# Point mutations in a minibinder against an AfsR/SARP family regulator

The binder covered a largely helical surface of an AfsR/SARP family transcriptional regulator from Actinomycetes, where leucine, alanine, methionine and tyrosine side chains lay beside arginines and a glutamate. No binding was measured; every structure and outcome here came from a computational prediction.

Target sequence: MPEWSDNEWVLIEQEQYHQLRLYALEAMARRLTAAGRHGEAVAAALSAVRAEPLRESAHRVLIDAHLAAGNRAAAQRQYEQCRRILLDELGLEPSDTLRRLVPHPTTR

Starting design, an 84-residue minibinder: MSEEDREILRELEATNALFLEFYRGLSAEYREKRRRLKEEAASGDVPPEIRARKERSLRQDREILRILAREIRDIREERRRARQ

Structure prediction before any mutation:
């Protein structure tokens, strides 16, 4: 097995836990949304977004939770926040999958 | 037992393992953050705005732990029903 220095081992362990936390929070949010427990779904999804604002899937579960709760304004605001962060930090637009979750202005 | 039932049980087992591992990690992190915040309060070195932010973070983590504990219990019950 590879040997790790204390510094490298700590950094890898922290990143592995970070990914596990995100995956778990998203799984929780999906279960809670399906169960109609909207306040708790939003809490779990929001925790994932706060932990990793560049993670599109975290925003997706939050938008889904808002939509399931009937809060279309909150879903729209969350999409716009995701778009701004991705554009500012990465120069990317959100995926088509995410974009289709909310209404968009048309160009005429 | 049908193949569909076996797949449901495998999925519930995986979700249970994931949530238990997260619960253990978040519990440890919560206890350490709480300990450090008590030490900072005793020294008086932290601005009130920073202390308030840290206290909100602790309350948020506690809420997630509560929800997670309930989900782990619900998964165990789902597993029991799928096996009967």
């Amino acid at each position: 097995m590879p040997e790790w220095s204390d510094n490298e081992w700590v950094l890898i362990e922290q990143e592995q836990y970070h990914q596990l936390r995100l995956y778990a929070l998203e799984a929780m949010a999906r279960r809670l949304t399906a169960a109609g427990r909207h306040g708790e779904a939003v809490a779990a999804a929001l925790s994932a977004v706060r932990a990793e604002p560049l993670r599109e899937s975290a925003h997706r579960v939050l938008i889904d939770a808002h939509l399931a709760a009937g809060n279309r304004a909150a879903a729209q605001r969350q999409y716009e926040q995701c778009r701004r962060i991705l554009l500012d930090e990465l120069g990317l637009e959100p995926s088509d999958t995410l974009r289709r979750l909310v209404p968009h202005p048309t160009t005429r | 037992m049908s193949e569909e039932d076996r797949e449901i049980l495998r999925e519930l087992e995986a979700t249970n393992a994931l949530f238990l591992e997260f619960y253990r990690g978040l519990s440890a992190e919560y206890r350490e953050k709480r300990r450090r915040l008590k030490e900072e309060a005793a020294s008086g070195d932290v601005p009130p705005e920073i202390r308030a932010r840290k206290e909100r973070s602790l309350r948020q983590d506690r809420e997630i732990l509560r929800i997670l504990a309930r989900e782990i219990r619900d998964i165990r019950e789902e597993r029991r029903r799928a096996r009967q």

The binder's first helix lay along the target from Tyr17 to Arg31. Its second helix met target Leu25, Met28, Leu32 and Ser47, and formed salt bridges with Arg31, Glu40 and the loop residue Arg37. Each round tested one mutation against the working design, the best sequence up to that point.

## Round 1: L18A

L18A, in the binder's first helix, caused a large fall in predicted affinity. Leu18 had rested against target Tyr23 and Ala24, and with alanine the model could no longer place the binder confidently. A methyl group was probably too short to cover that nonpolar patch. Leucine was retained.

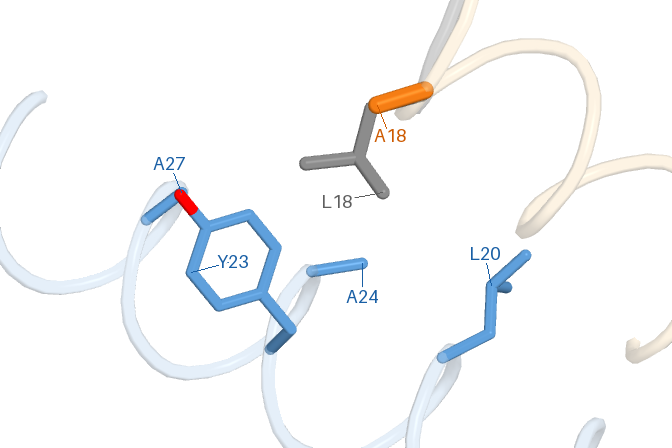
L18A laid onto the earlier design's pose near target Leu20, Tyr23, Ala24 and Ala27, with the old side chain gray, the new one orange and target residues blue. In every panel, a dashed line is a polar contact in that particular model; the text counts only contacts that most of the models share.

## Round 2: R70M

Computed binding went down sharply with R70M, in the second helix, and the mutation was discarded. Binder Arg70 had lain against target Arg37, putting like charges close together. Methionine removed that apparent repulsion, yet the variant had no reliable pose. The contacts did not explain the loss, although a nonpolar side chain may have been a poor match for these charged surroundings.

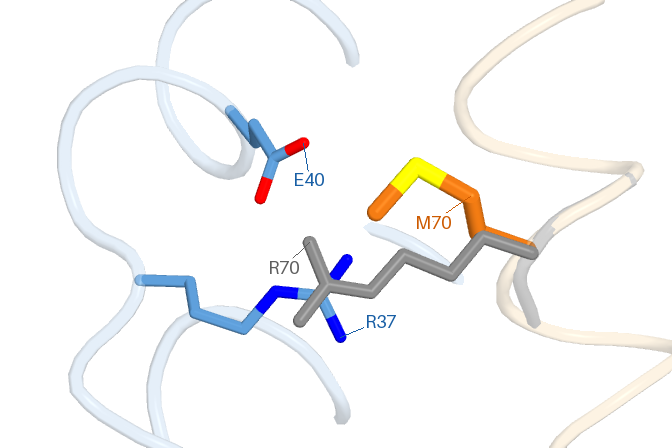
R70M laid onto the earlier design's pose, with target Arg37 and Glu40.

## Round 3: L68R

L68R was expected to hurt binding severely. Leu68, in the second helix, had packed against target Met28, whereas the arginine variant yielded no dependable complex. A long, charged side chain plausibly fitted this hydrophobic site badly in both size and polarity. The working design was unchanged.

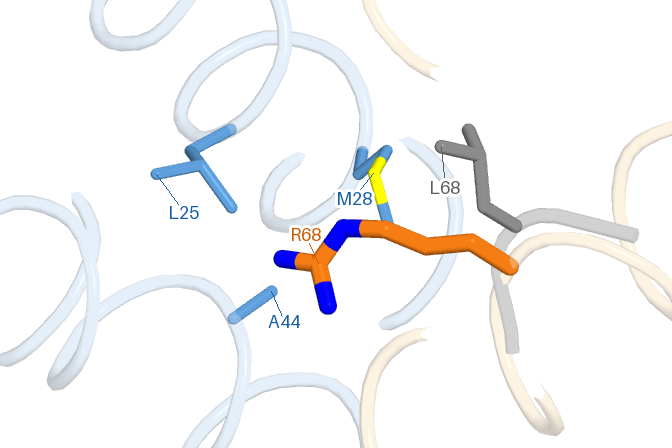
L68R laid onto the earlier design's pose, with target Leu25, Met28 and Ala44.

## Round 4: L68F

Predicted affinity also fell steeply with L68F. Phenylalanine was hydrophobic like the original leucine, but again the binder's placement became uncertain. Together with round 3, this suggested that the space beside target Met28 suited a compact aliphatic group and could not take a larger side chain. Leu68 stayed.

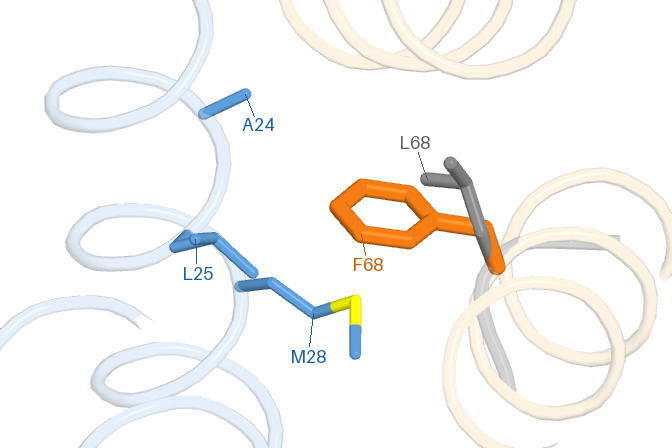
L68F with target Ala24, Leu25 and Met28.

## Round 5: S27T

With S27T, predicted affinity rose, and the variant became the working design. Neither serine nor threonine at this first-helix position touched the target consistently, so direct contacts offered no explanation. The added methyl group may have acted indirectly, through the binder's own conformation.

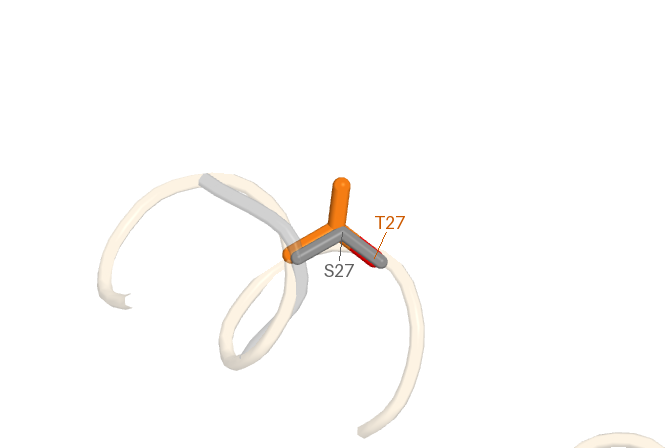
S27T, with no target residue near enough to be drawn.

## Round 6: L26S

L26S left computed binding about level and was not adopted. The backbone of binder Leu26, in the first helix, had formed a hydrogen bond with target Tyr17. Serine preserved it and added a side-chain hydrogen bond to the same tyrosine. Such an exposed bond may have gained little, since water could satisfy the same groups.

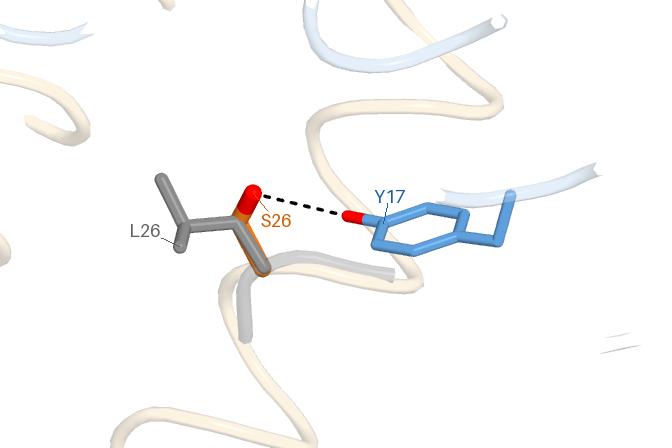
L26S with target Tyr17.

## Round 7: F19L

F19L lowered predicted affinity and was rejected. In the first helix, Phe19 had spanned target Ala24, Ala27, Met28 and Arg31, while leucine reached only Ala24. Binder Phe22 also lost touch with target Leu20 and Met28, although binder Glu71 gained a contact with Met28. The broad aromatic ring appeared to cover this shallow, alanine-lined surface more fully than a branched chain could.

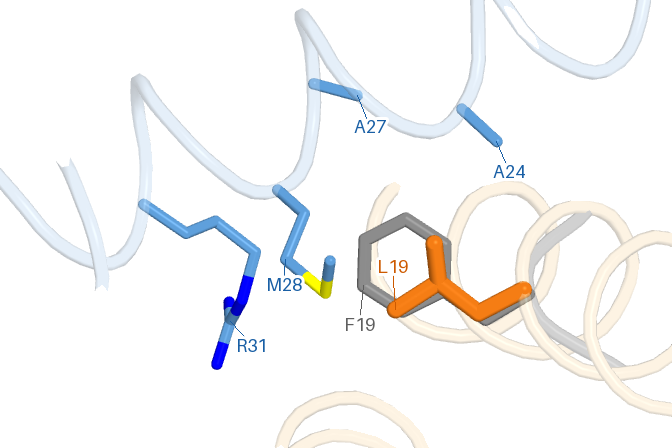
F19L with target Ala24, Ala27, Met28 and Arg31.

## Round 8: E29V

Computed binding went up with E29V, which joined S27T in the working design. Glu29, in the first helix, had only grazed target Tyr17 and Arg21, whereas valine packed against Tyr17. A small hydrophobic group probably suited the aromatic ring better than a carboxylate did. The gain came even though binder Leu26 lost its backbone hydrogen bond to Tyr17 and binder Phe22 lost contact with target Leu20.

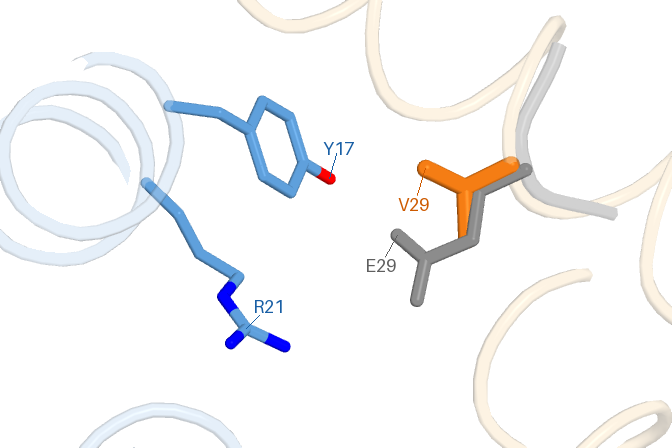
E29V with target Tyr17 and Arg21.

## Round 9: I75V

I75V made little difference to predicted affinity, so isoleucine remained. Both side chains at this second-helix position leaned on target Arg31. Valine, shorter by one carbon, apparently offered enough nonpolar surface to maintain the contact.

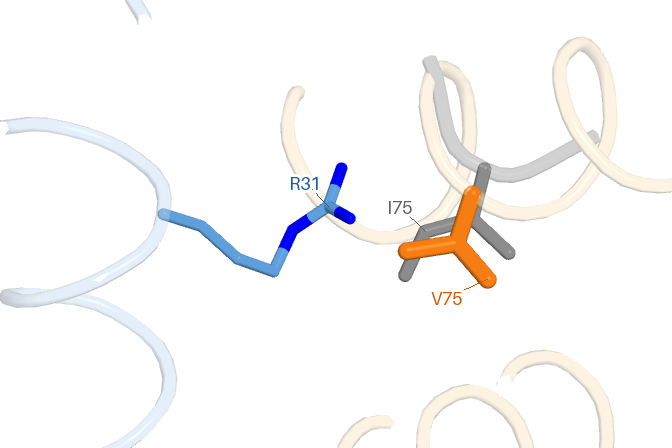
I75V with target Arg31.

## Round 10: E71Q

E71Q was expected neither to help nor to hurt, and it was set aside. Glu71, in the second helix, had formed a salt bridge with target Arg31 and packed against Leu32. Glutamine kept the packing and hydrogen-bonded to Arg31. A neutral polar group of similar shape thus seemed able to stand in for the charge.

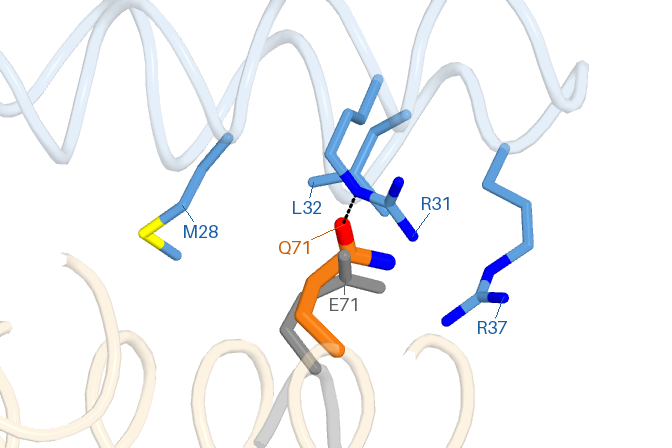
E71Q with target Met28, Arg31, Leu32 and Arg37.

## Round 11: E32Y

Computed binding held roughly steady after E32Y. Glu32, in the binder's first helix, had no persistent contact with the target, and the larger tyrosine established none either. Its ring presumably found no surface to settle on, and the mutation was not kept.

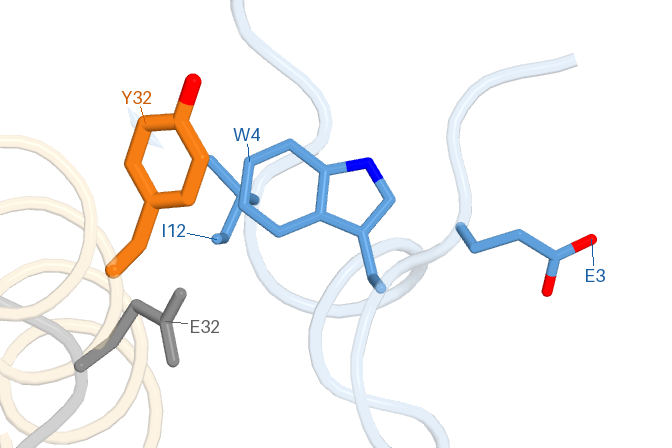
E32Y with target Glu3, Trp4 and Ile12.

## Round 12: D74N

D74N had no appreciable effect on predicted affinity and was not carried forward. Asp74, in the second helix, had formed a salt bridge with target Arg37, while asparagine only brushed Arg31 and Arg37. Elsewhere, binder Val29 picked up a contact with target Trp9. Either the salt bridge contributed little or the new contact offset its loss.

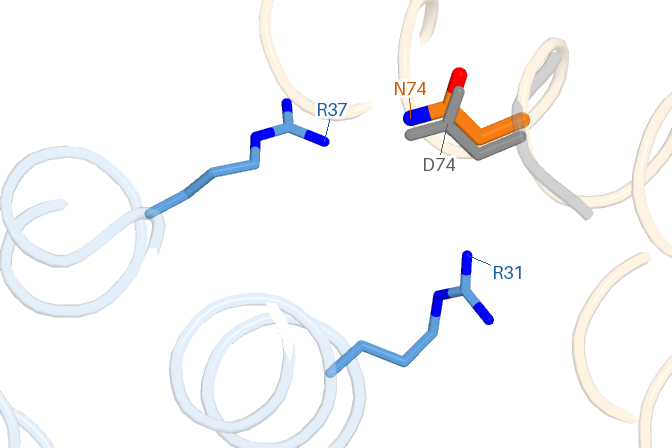
D74N with target Arg31 and Arg37.

## Round 13: L18E

Predicted affinity fell a long way with L18E, and the working design kept Leu18. Where leucine had packed against target Tyr23 and Ala24, glutamate made no stable contact, and the binder shifted on the target. Alanine had offered too little bulk, and glutamate restored length but brought a charge. Both results pointed to a need for a sizeable hydrophobic side chain here.

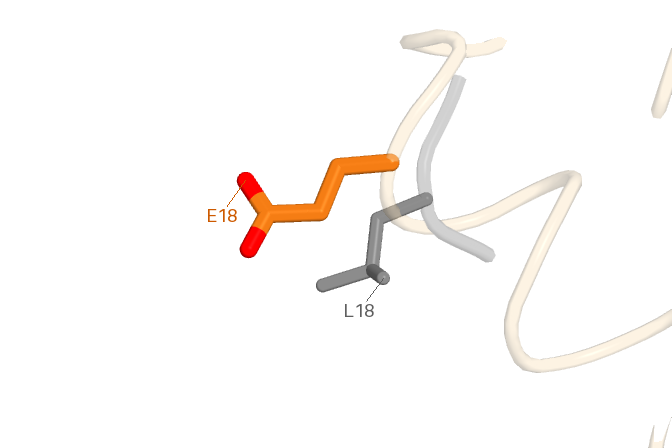
L18E with the old binder laid onto the new pose and no target residue near enough to be drawn.

## Round 14: D74S

D74S left computed binding essentially where it was and was not retained. Serine gave up the aspartate's salt bridge with target Arg37 and made only glancing contact with Arg31. This time no compensating contact appeared, which strengthened the inference from round 12 that the bridge added little.

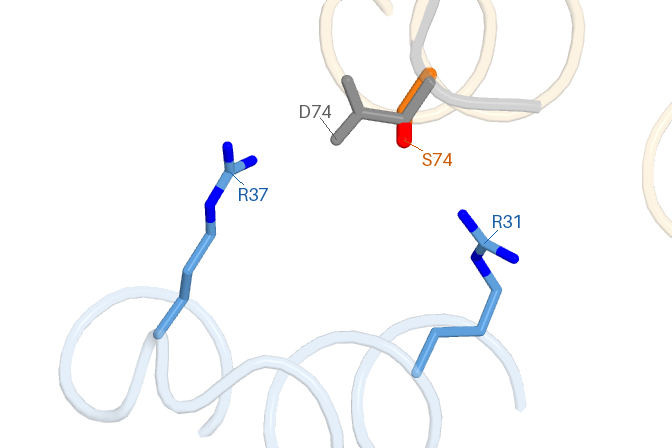
D74S with target Arg31 and Arg37.

## Round 15: R70Q

Predicted affinity was about the same with R70Q, so arginine stayed. In the working design, binder Arg70 still lay against target Arg37 but also formed a salt bridge with Glu40. Glutamine lost the bridge and scarcely reached Arg37, so the lost attraction and relieved repulsion may have cancelled. The contrast with R70M suggested that polarity mattered more than charge, although methionine had been tested in the starting design, before S27T and E29V.

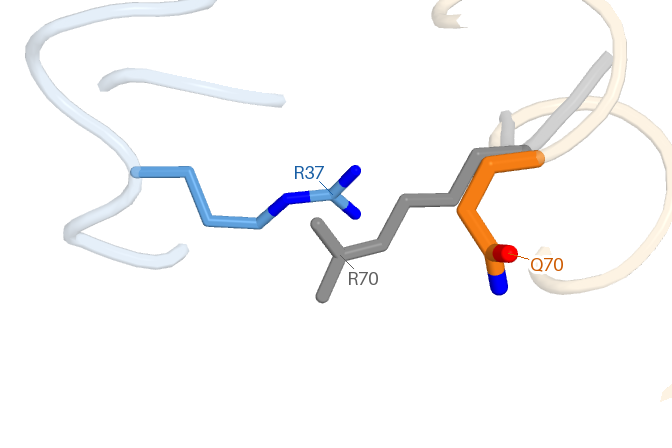
R70Q with the old binder laid onto the new pose, showing target Arg37.

## Round 16: E21K

E21K produced no clear change in computed binding and was not adopted. Glutamate and lysine at this first-helix position both packed against target Leu20, and in the variant binder Leu18 touched Leu20 as well. Tolerance of the charge reversal suggested that the contact relied on the aliphatic stem common to both side chains.

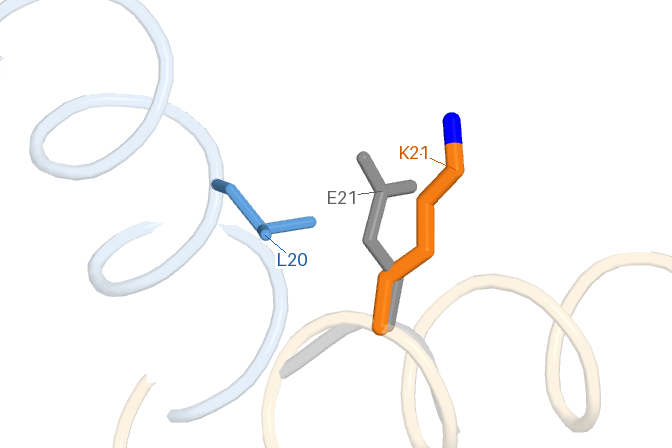
E21K with target Leu20.

## Final design

The best design was the one reached in round 8, carrying S27T and E29V. Its predicted binding was far better than that of the starting design, and its interface was modelled with confidence.

Final sequence: MSEEDREILRELEATNALFLEFYRGLTAVYREKRRRLKEEAASGDVPPEIRARKERSLRQDREILRILAREIRDIREERRRARQ

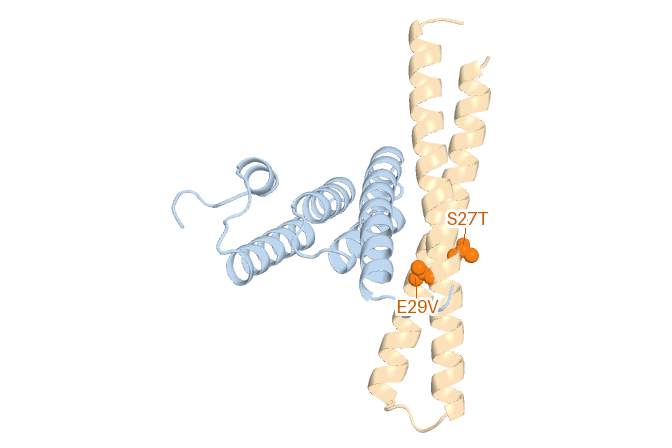
The whole final complex, with the target pale blue, the binder pale orange and the side chains changed by S27T and E29V as orange spheres.

## What the target wanted from a binder

The predictions favored well-fitted hydrophobic side chains along the target surface from Tyr17 to Leu32. The clearest preferences were binder Leu18 against target Tyr23 and Ala24, an aromatic Phe19 across Ala24, Ala27, Met28 and Arg31, and a compact Leu68 against Met28. Binder Phe22, Ile64 and Ile67 also packed on this face but were never mutated. Valine was preferred over glutamate at binder position 29, beside target Tyr17, and threonine over serine at position 27, for reasons the contacts did not reveal.

The charged edge around target Arg31, Arg37 and Glu40 was more permissive. Binder positions 70, 71 and 74 each accepted a neutral polar residue with little change in predicted affinity, though removing those charges together was not tested. The predictions argued against shrinking or charging binder position 18, replacing the ring at 19 with leucine, enlarging position 68, and placing methionine at 70.